# Reading the interface between a minibinder and archaeal Rpo5

A loop leucine, cradled between binder helices, sat in the middle of this site on Rpo5, a subunit of the archaeal DNA-directed RNA polymerase. The starting design was a helical minibinder of 92 residues.

Target sequence: MAKTIEKKQLDILQHKLVPNHVILSDKEKKDFLEKLKITPDQLPKIINTDPVAMYIDAKPGQIVKIIRKSHTAKEAVAYRLVVESNE

Starting binder: GLVSKREVTRVMKRAFEDLKEASPKAYDRLLADGIDYEYSADVIYDELEKNNRSRRAFKRELREAIELFTFYKDMFGDDGFQALIDAIKQHL

In silico complex, binder last:
Amino acid sequence: MAKTIEKKQLDILQHKLVPNHVILSDKEKKDFLEKLKITPDQLPKIINTDPVAMYIDAKPGQIVKIIRKSHTAKEAVAYRLVVESNE
Amino acid sequence: GLVSKREVTRVMKRAFEDLKEASPKAYDRLLADGIDYEYSADVIYDELEKNNRSRRAFKRELREAIELFTFYKDMFGDDGFQALIDAIKQHL
């Protein structure tokens, strides 16, 4: 079971292997869902207690855009719905 | 000799396969954050290109990766992450 997490312990998540995570604004979320014609529950999930979710302060119901950039592999984008941890 | 993209990819692929075998749950935790063997290999190789693709640079990147994965092991309390760490250590 995880210990109490201090903010400084999460600074490791600035490591180059951790992709950039950006929380979509409410407008961006709405536009994204309308464009793809999906509901939020159709997205792959990330729990709110995930270390990256905590690092960026993502809340249940928000959508996180994951941006994977490399010189050789170009840019790949993925999306996750933030959900409450079930304990 | 110089470290190739193919070698970096094979090292990371086998390490993530060992992780998946030991703990599918731990494997899925990394995937949830967008971390898989292909991306990890690409990022590491990009750094090697800046450092003449040297063995020293490769081992440095592997040690830094071990630090990240040790954090995940401690954070999730899942010993399956040790399989990933051990597989990477074989190349130090």

All structures and outcomes here were computed rather than measured, with each mutation judged by how a predictive model rated the interface.

That leucine, target Leu17, shared its loop with His15 and Lys16. The binder's fourth helix ran past them to a hydrophobic patch around target Leu10, Leu13 and Pro51, while its second helix and the following loop hydrogen-bonded to target His21, Arg68 and Arg80. Each candidate was built on the current lead and compared with it, and mutations were kept only when the lead changed.

## The second helix and the hydrophobic patch

The first candidate was A32V+E61L. Binder Ala32 had made a backbone hydrogen bond to target Arg80, and Glu61, on the fourth helix, a salt bridge to target Lys16. The ranking hardly moved. Val32 kept the bond and touched target Ile46, while Leu61 had no lasting contact. Binder Glu47 picked up a salt bridge to Lys16, possibly compensating.

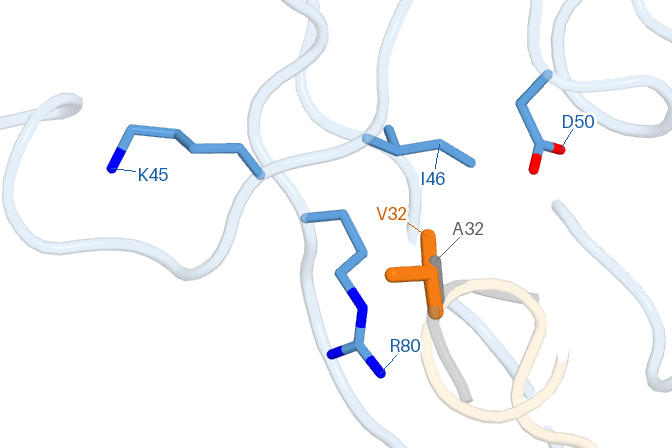
A32V near target Ile46 and Arg80, with the old side chain in gray, the new one in orange and target residues in blue. Dashes in these pictures mark polar contacts in a single prediction; some don't hold up in repeat predictions, and the text doesn't count them.

F76N replaced a fourth-helix ring that rested on target Pro51. This candidate ranked level with the current lead. Asn76 only grazed the proline, suggesting that this particular packing was dispensable.

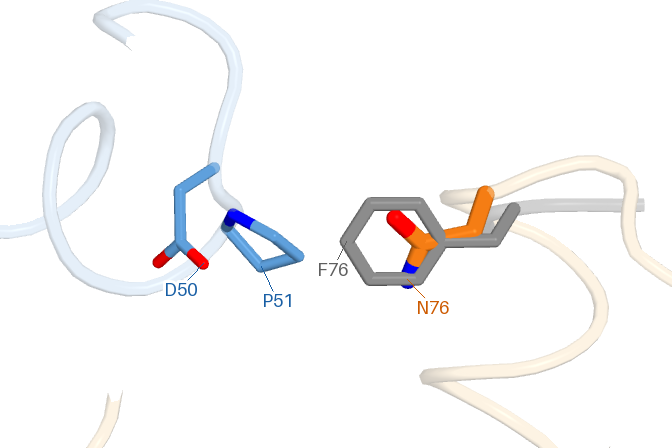
F76N beside target Asp50 and Pro51.

Binder Phe71 lay among target Gln9, Leu10, Ile12, Leu13 and Pro51, and F71R put a charge there. It was predicted to impair binding. Arg71 retained only Ile12, probably because a flexible, charged side chain matched this greasy surface poorly.

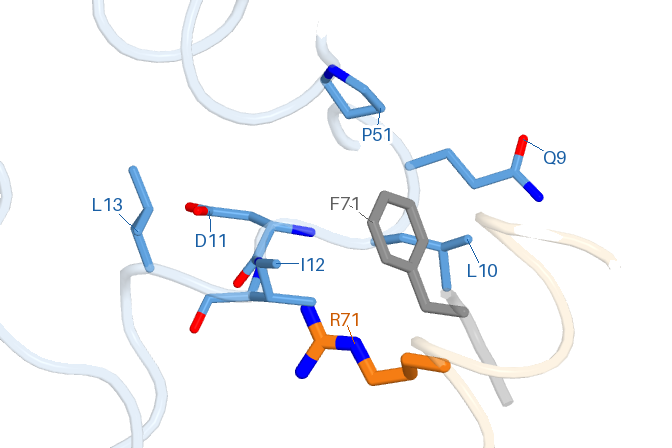
F71R among target Leu10, Ile12, Leu13 and Pro51.

## The central loop and its flanks

E61D shortened the binder acid that paired with target Lys16. It ranked far lower. Asp61 scarcely reached the lysine, binder Leu31 lost its bond to target Arg80, and binder Phe71 left target Leu13 and Pro51. Since the Leu61 candidate had managed without this salt bridge, the wider disturbance seemed the likelier cause.

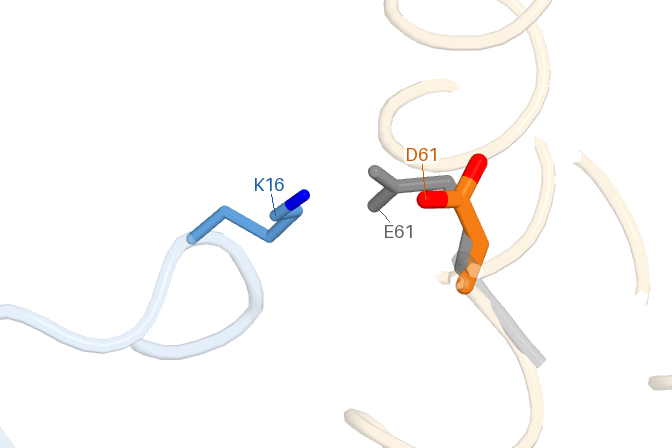
E61D next to target Lys16.

D33R+L68F altered two regions. Binder Asp33 had bonded through its backbone to target His21, touched Val52 and sat near the like-charged Asp50; binder Leu68 had covered target His15, Leu17 and Val18. Predicted binding was greatly impaired. Arg33 formed a salt bridge with Asp50 and Phe68 added target Ile12, but the His21 bond vanished and binder Phe71 and Phe76 came off Pro51. Either mutation may have shifted the fit.

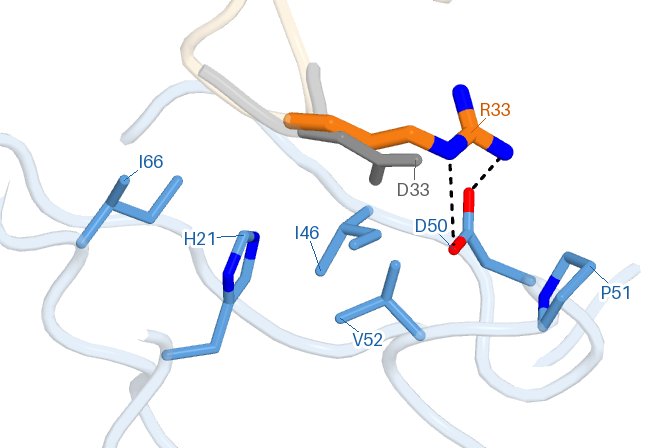
D33R with target His21, Asp50 and Val52.

A65Q enlarged a fourth-helix alanine that just brushed target His15 and Leu17. The candidate fell far below the current lead. Gln65 packed against Leu17, while binder Asp33 lost target His21 and Val52. Extra bulk over the loop plausibly displaced the second helix.

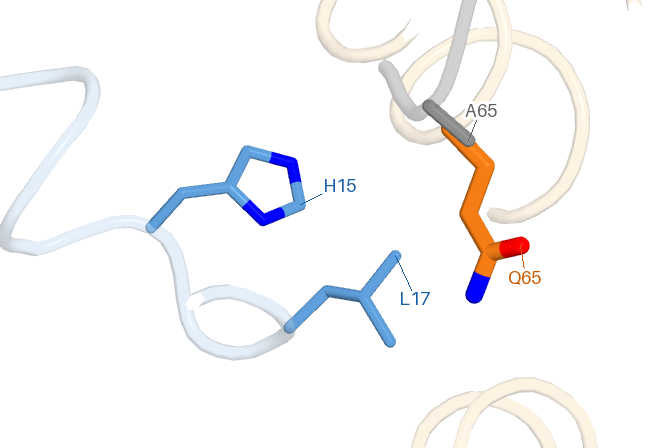
A65Q facing target His15 and Leu17.

Y72K+F76L removed the binder rings touching target Leu13 and Pro51, respectively. The pair ranked much lower. The binder could not be placed reliably, leaving no contacts to interpret. The earlier tolerance of F76N cast suspicion on Lys72, though that mutation was never tested alone.

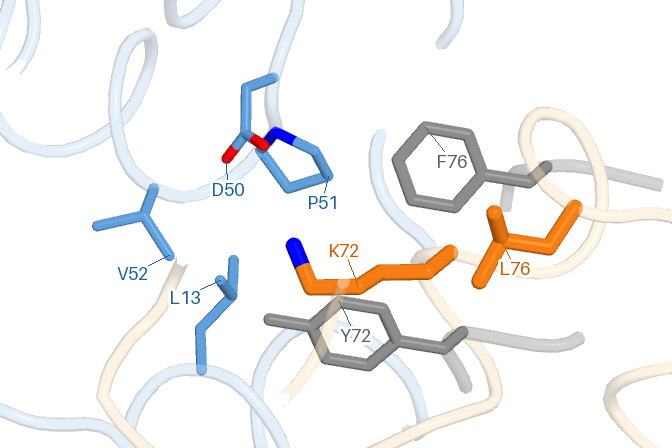
Y72K+F76L near target Leu13 and Pro51.

## The first helix and the approaches to Leu17

L19A trimmed a residue in the binder's first helix that had no stable contact with the target. Predicted binding was essentially unchanged. Ala19 also stayed clear of Rpo5, which probably explained the indifference.

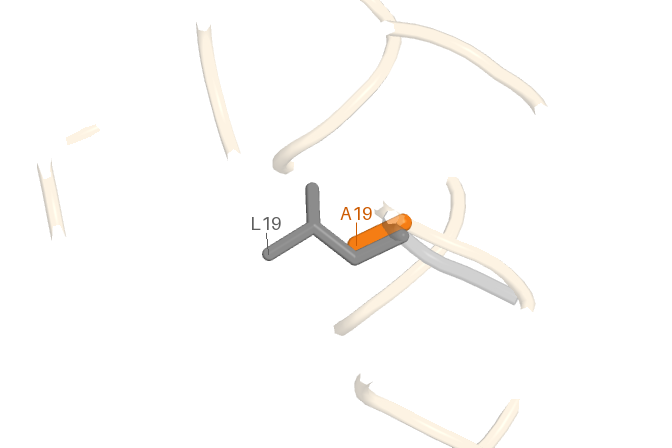
L19A, with no target residue close enough to be drawn.

In G34V+S40E, the binder's loop glycine had made a backbone hydrogen bond to target Arg68, and its third-helix serine had skimmed target Leu17. This combination was predicted to impair binding severely. Val34 packed against target Ile66 and Arg68 without the bond, Glu40 pressed on Leu17, and binder Asp33 and Ile35 lost contacts. A stiffer loop or an acid against leucine could each have been responsible.

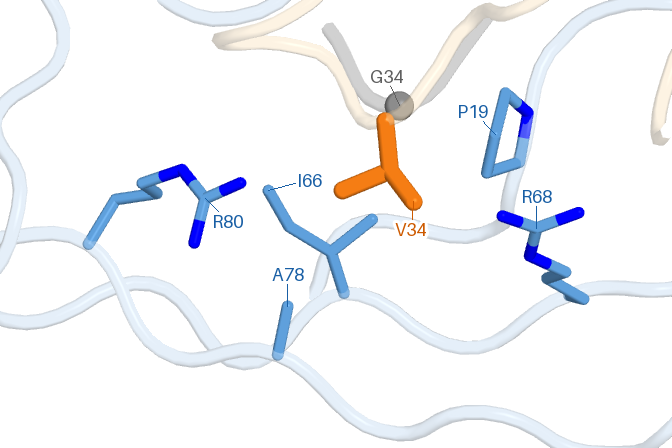
G34V beside target Ile66 and Arg68.

F69Y added a hydroxyl to a fourth-helix ring lying against target Leu17. It ranked lower. Tyr69 kept only a glancing contact, and the binder's backbone bonds from Leu31 to target Arg80 and from Asp33 to target His21 disappeared. The position perhaps had no room for a polar tip.

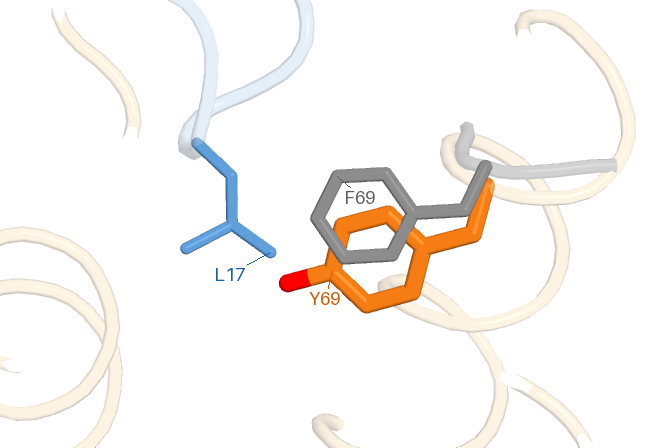
F69Y next to target Leu17.

## Along the fourth helix and its neighbours

Next came R29H+E64S. Binder Arg29, on the second helix, had hovered by target Ile47 and Asp50; binder Glu64 had packed against target His15, bonded to it through the backbone and paired with Lys16. This candidate ranked higher and became the current lead. His29 remained peripheral, whereas Ser64 gave up the salt bridge but added a hydrogen bond to His15. That bond may have helped, although the pair did not separate the two mutations' effects.

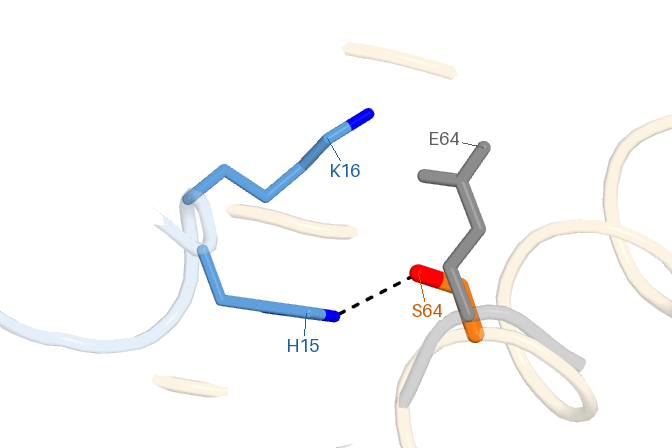
E64S with target His15 and Lys16.

On that new background, F71W expanded the binder ring sitting on target Leu10, Ile12, Leu13 and Pro51. The mutation was predicted to impair binding. Trp71 kept those partners and even hydrogen-bonded to the backbone of target Gln9, so the contacts did not explain the drop.

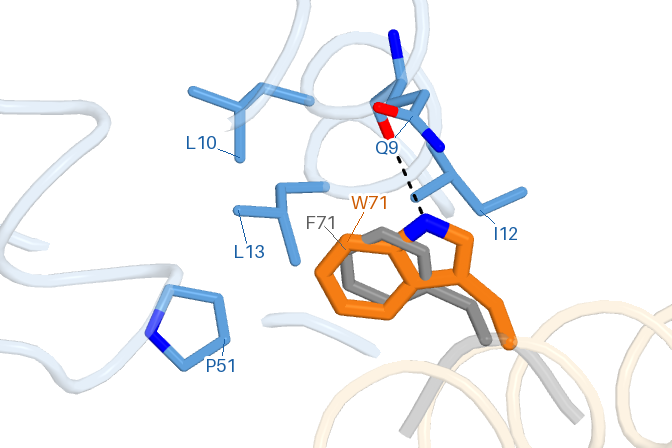
F71W among target Gln9, Leu10, Ile12, Leu13 and Pro51.

E47Y+E61Q neutralized the binder's third- and fourth-helix glutamates, both then salt-bridged to target Lys16. The ranking stayed about where it was. Tyr47 made little contact, while Gln61 hydrogen-bonded to the lysine. A neutral polar partner apparently sufficed.

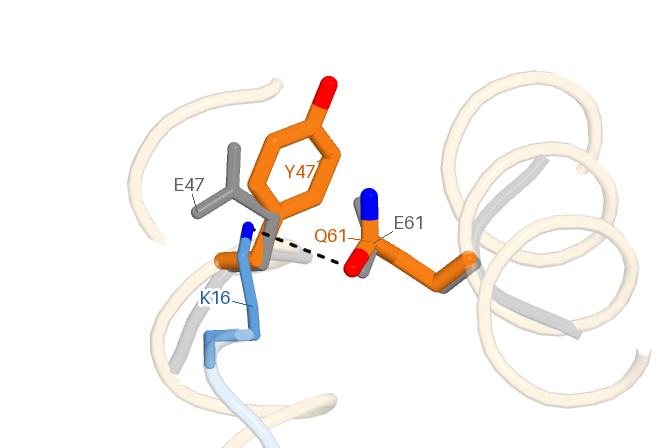
E47Y+E61Q around target Lys16.

A32E+L68S changed the binder alanine that touched and bonded to target Arg80, along with the leucine covering target His15, Leu17 and Val18. It ranked far lower. Glu32 kept the backbone bond without forming a salt bridge, and Ser68 hardly reached the loop. Lost hydrophobic cover was a reasonable explanation, though Glu32 may have contributed, as neighbouring Asp33 lost its bond to target His21.

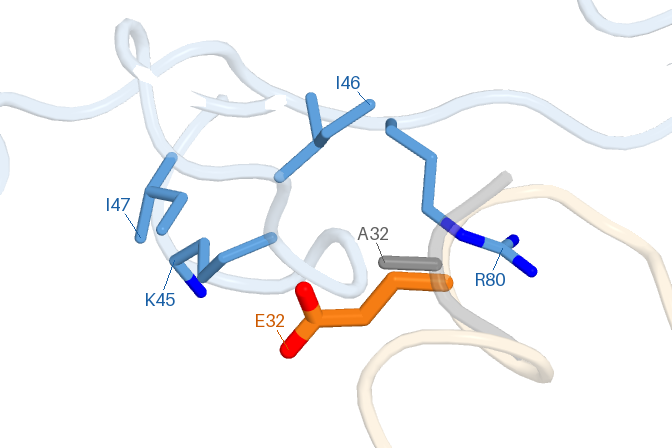
A32E near target Lys45, Ile46 and Arg80.

M75W swapped the fourth-helix methionine lying on target Ile5 and Pro51. It was predicted to improve binding and joined R29H+E64S in the current lead. Trp75 spread across target Lys3, Ile5, Leu10, Pro51 and Met54, made a backbone hydrogen bond to Lys3 and bonded to the backbone of target Thr49. The indole probably suited this patch by combining a broad nonpolar face with a hydrogen-bond donor.

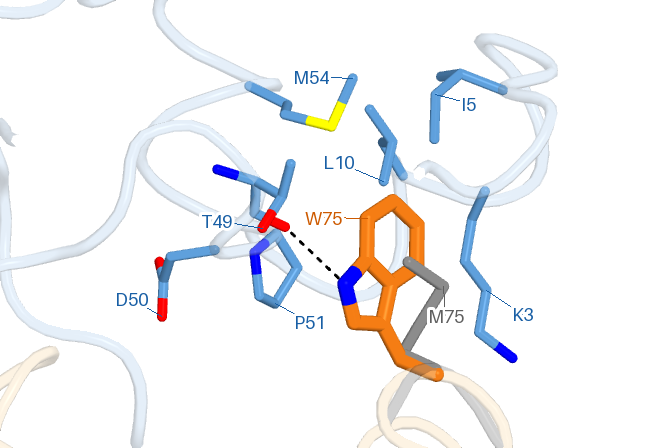
M75W among target Lys3, Ile5, Leu10, Thr49, Pro51 and Met54.

## Around target His15 and His21

S64Y placed a ring where the binder's serine had hydrogen-bonded to target His15. The candidate ranked about the same. Tyr64 preserved only the backbone bond, suggesting that the serine's extra bond mattered little.

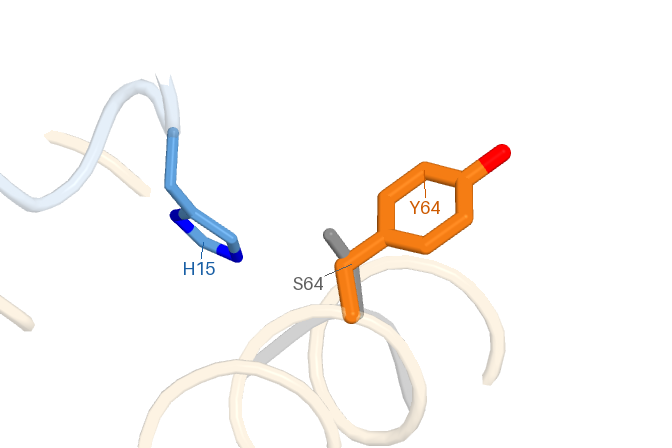
S64Y beside target His15.

S64E returned that same His15-bonded serine to the original glutamate. Predicted binding showed no real change. Glu64 kept the backbone bond and regained target Lys16. Serine therefore seemed unnecessary, at least with Trp75 present, and R29H may have had a part in the earlier gain.

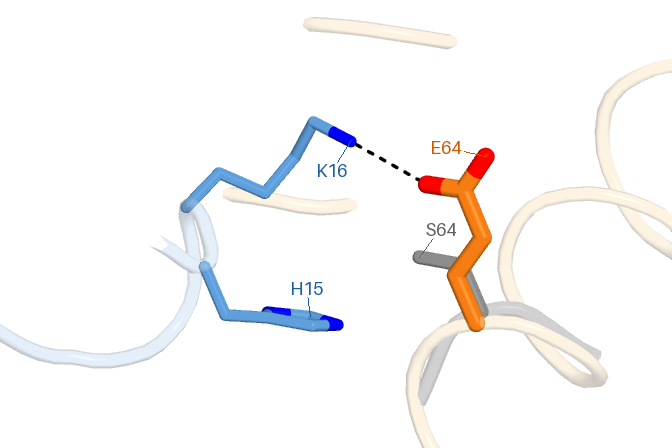
S64E with target His15 and Lys16.

L31F+D33F put aromatics on the second helix, where binder Leu31 had bonded to target Arg80 and binder Asp33 had met target His21 and Val52, close to Asp50. The pair ranked far below the current lead. Both backbone bonds survived, and Phe33 packed against target His21, Ile46, Asp50 and Val52, so the contacts offered no clear reason.

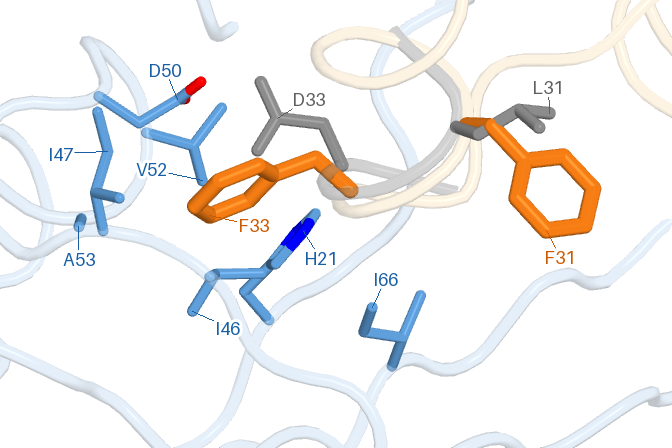
L31F+D33F near target His21, Ile46, Asp50 and Val52.

## The interface as a whole

The best design carried R29H+E64S+M75W. It ranked far higher than the start, with a confidently predicted interface.

Final binder: GLVSKREVTRVMKRAFEDLKEASPKAYDHLLADGIDYEYSADVIYDELEKNNRSRRAFKRELRSAIELFTFYKDWFGDDGFQALIDAIKQHL

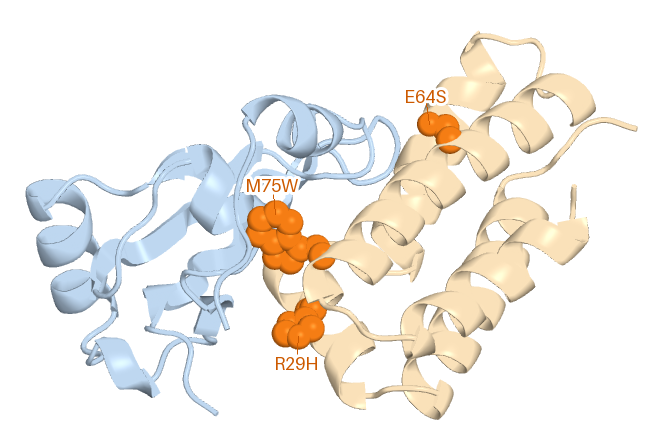
The final complex, with the target in pale blue, the binder in pale orange and side chains that differ from the start as orange spheres.

The predictions favored a hydrophobic face on the binder's fourth helix: tryptophan at 75 reaching from target Ile5 to Met54, phenylalanine rather than arginine or tryptophan at 71, and Leu68, Phe69 and a small Ala65 near target Leu17. They also favored leaving binder residues 31 to 34 largely alone, with their backbone bonds to target Arg80, His21 and Arg68. Support for keeping that stretch, Leu68 and Tyr72 came mainly from paired mutations.

Binder positions 19, 47, 64 and 76 tolerated change, and 61 accepted leucine or glutamine in pairs, but not aspartate alone. The changes to avoid were polar replacements at 69 and 71 and probably 68 and 72, glutamine at 65, and probably extra bulk at 31, 33 and 34. A new local contact often came with losses elsewhere, so the predictions favored additions that left the rest of the interface seated.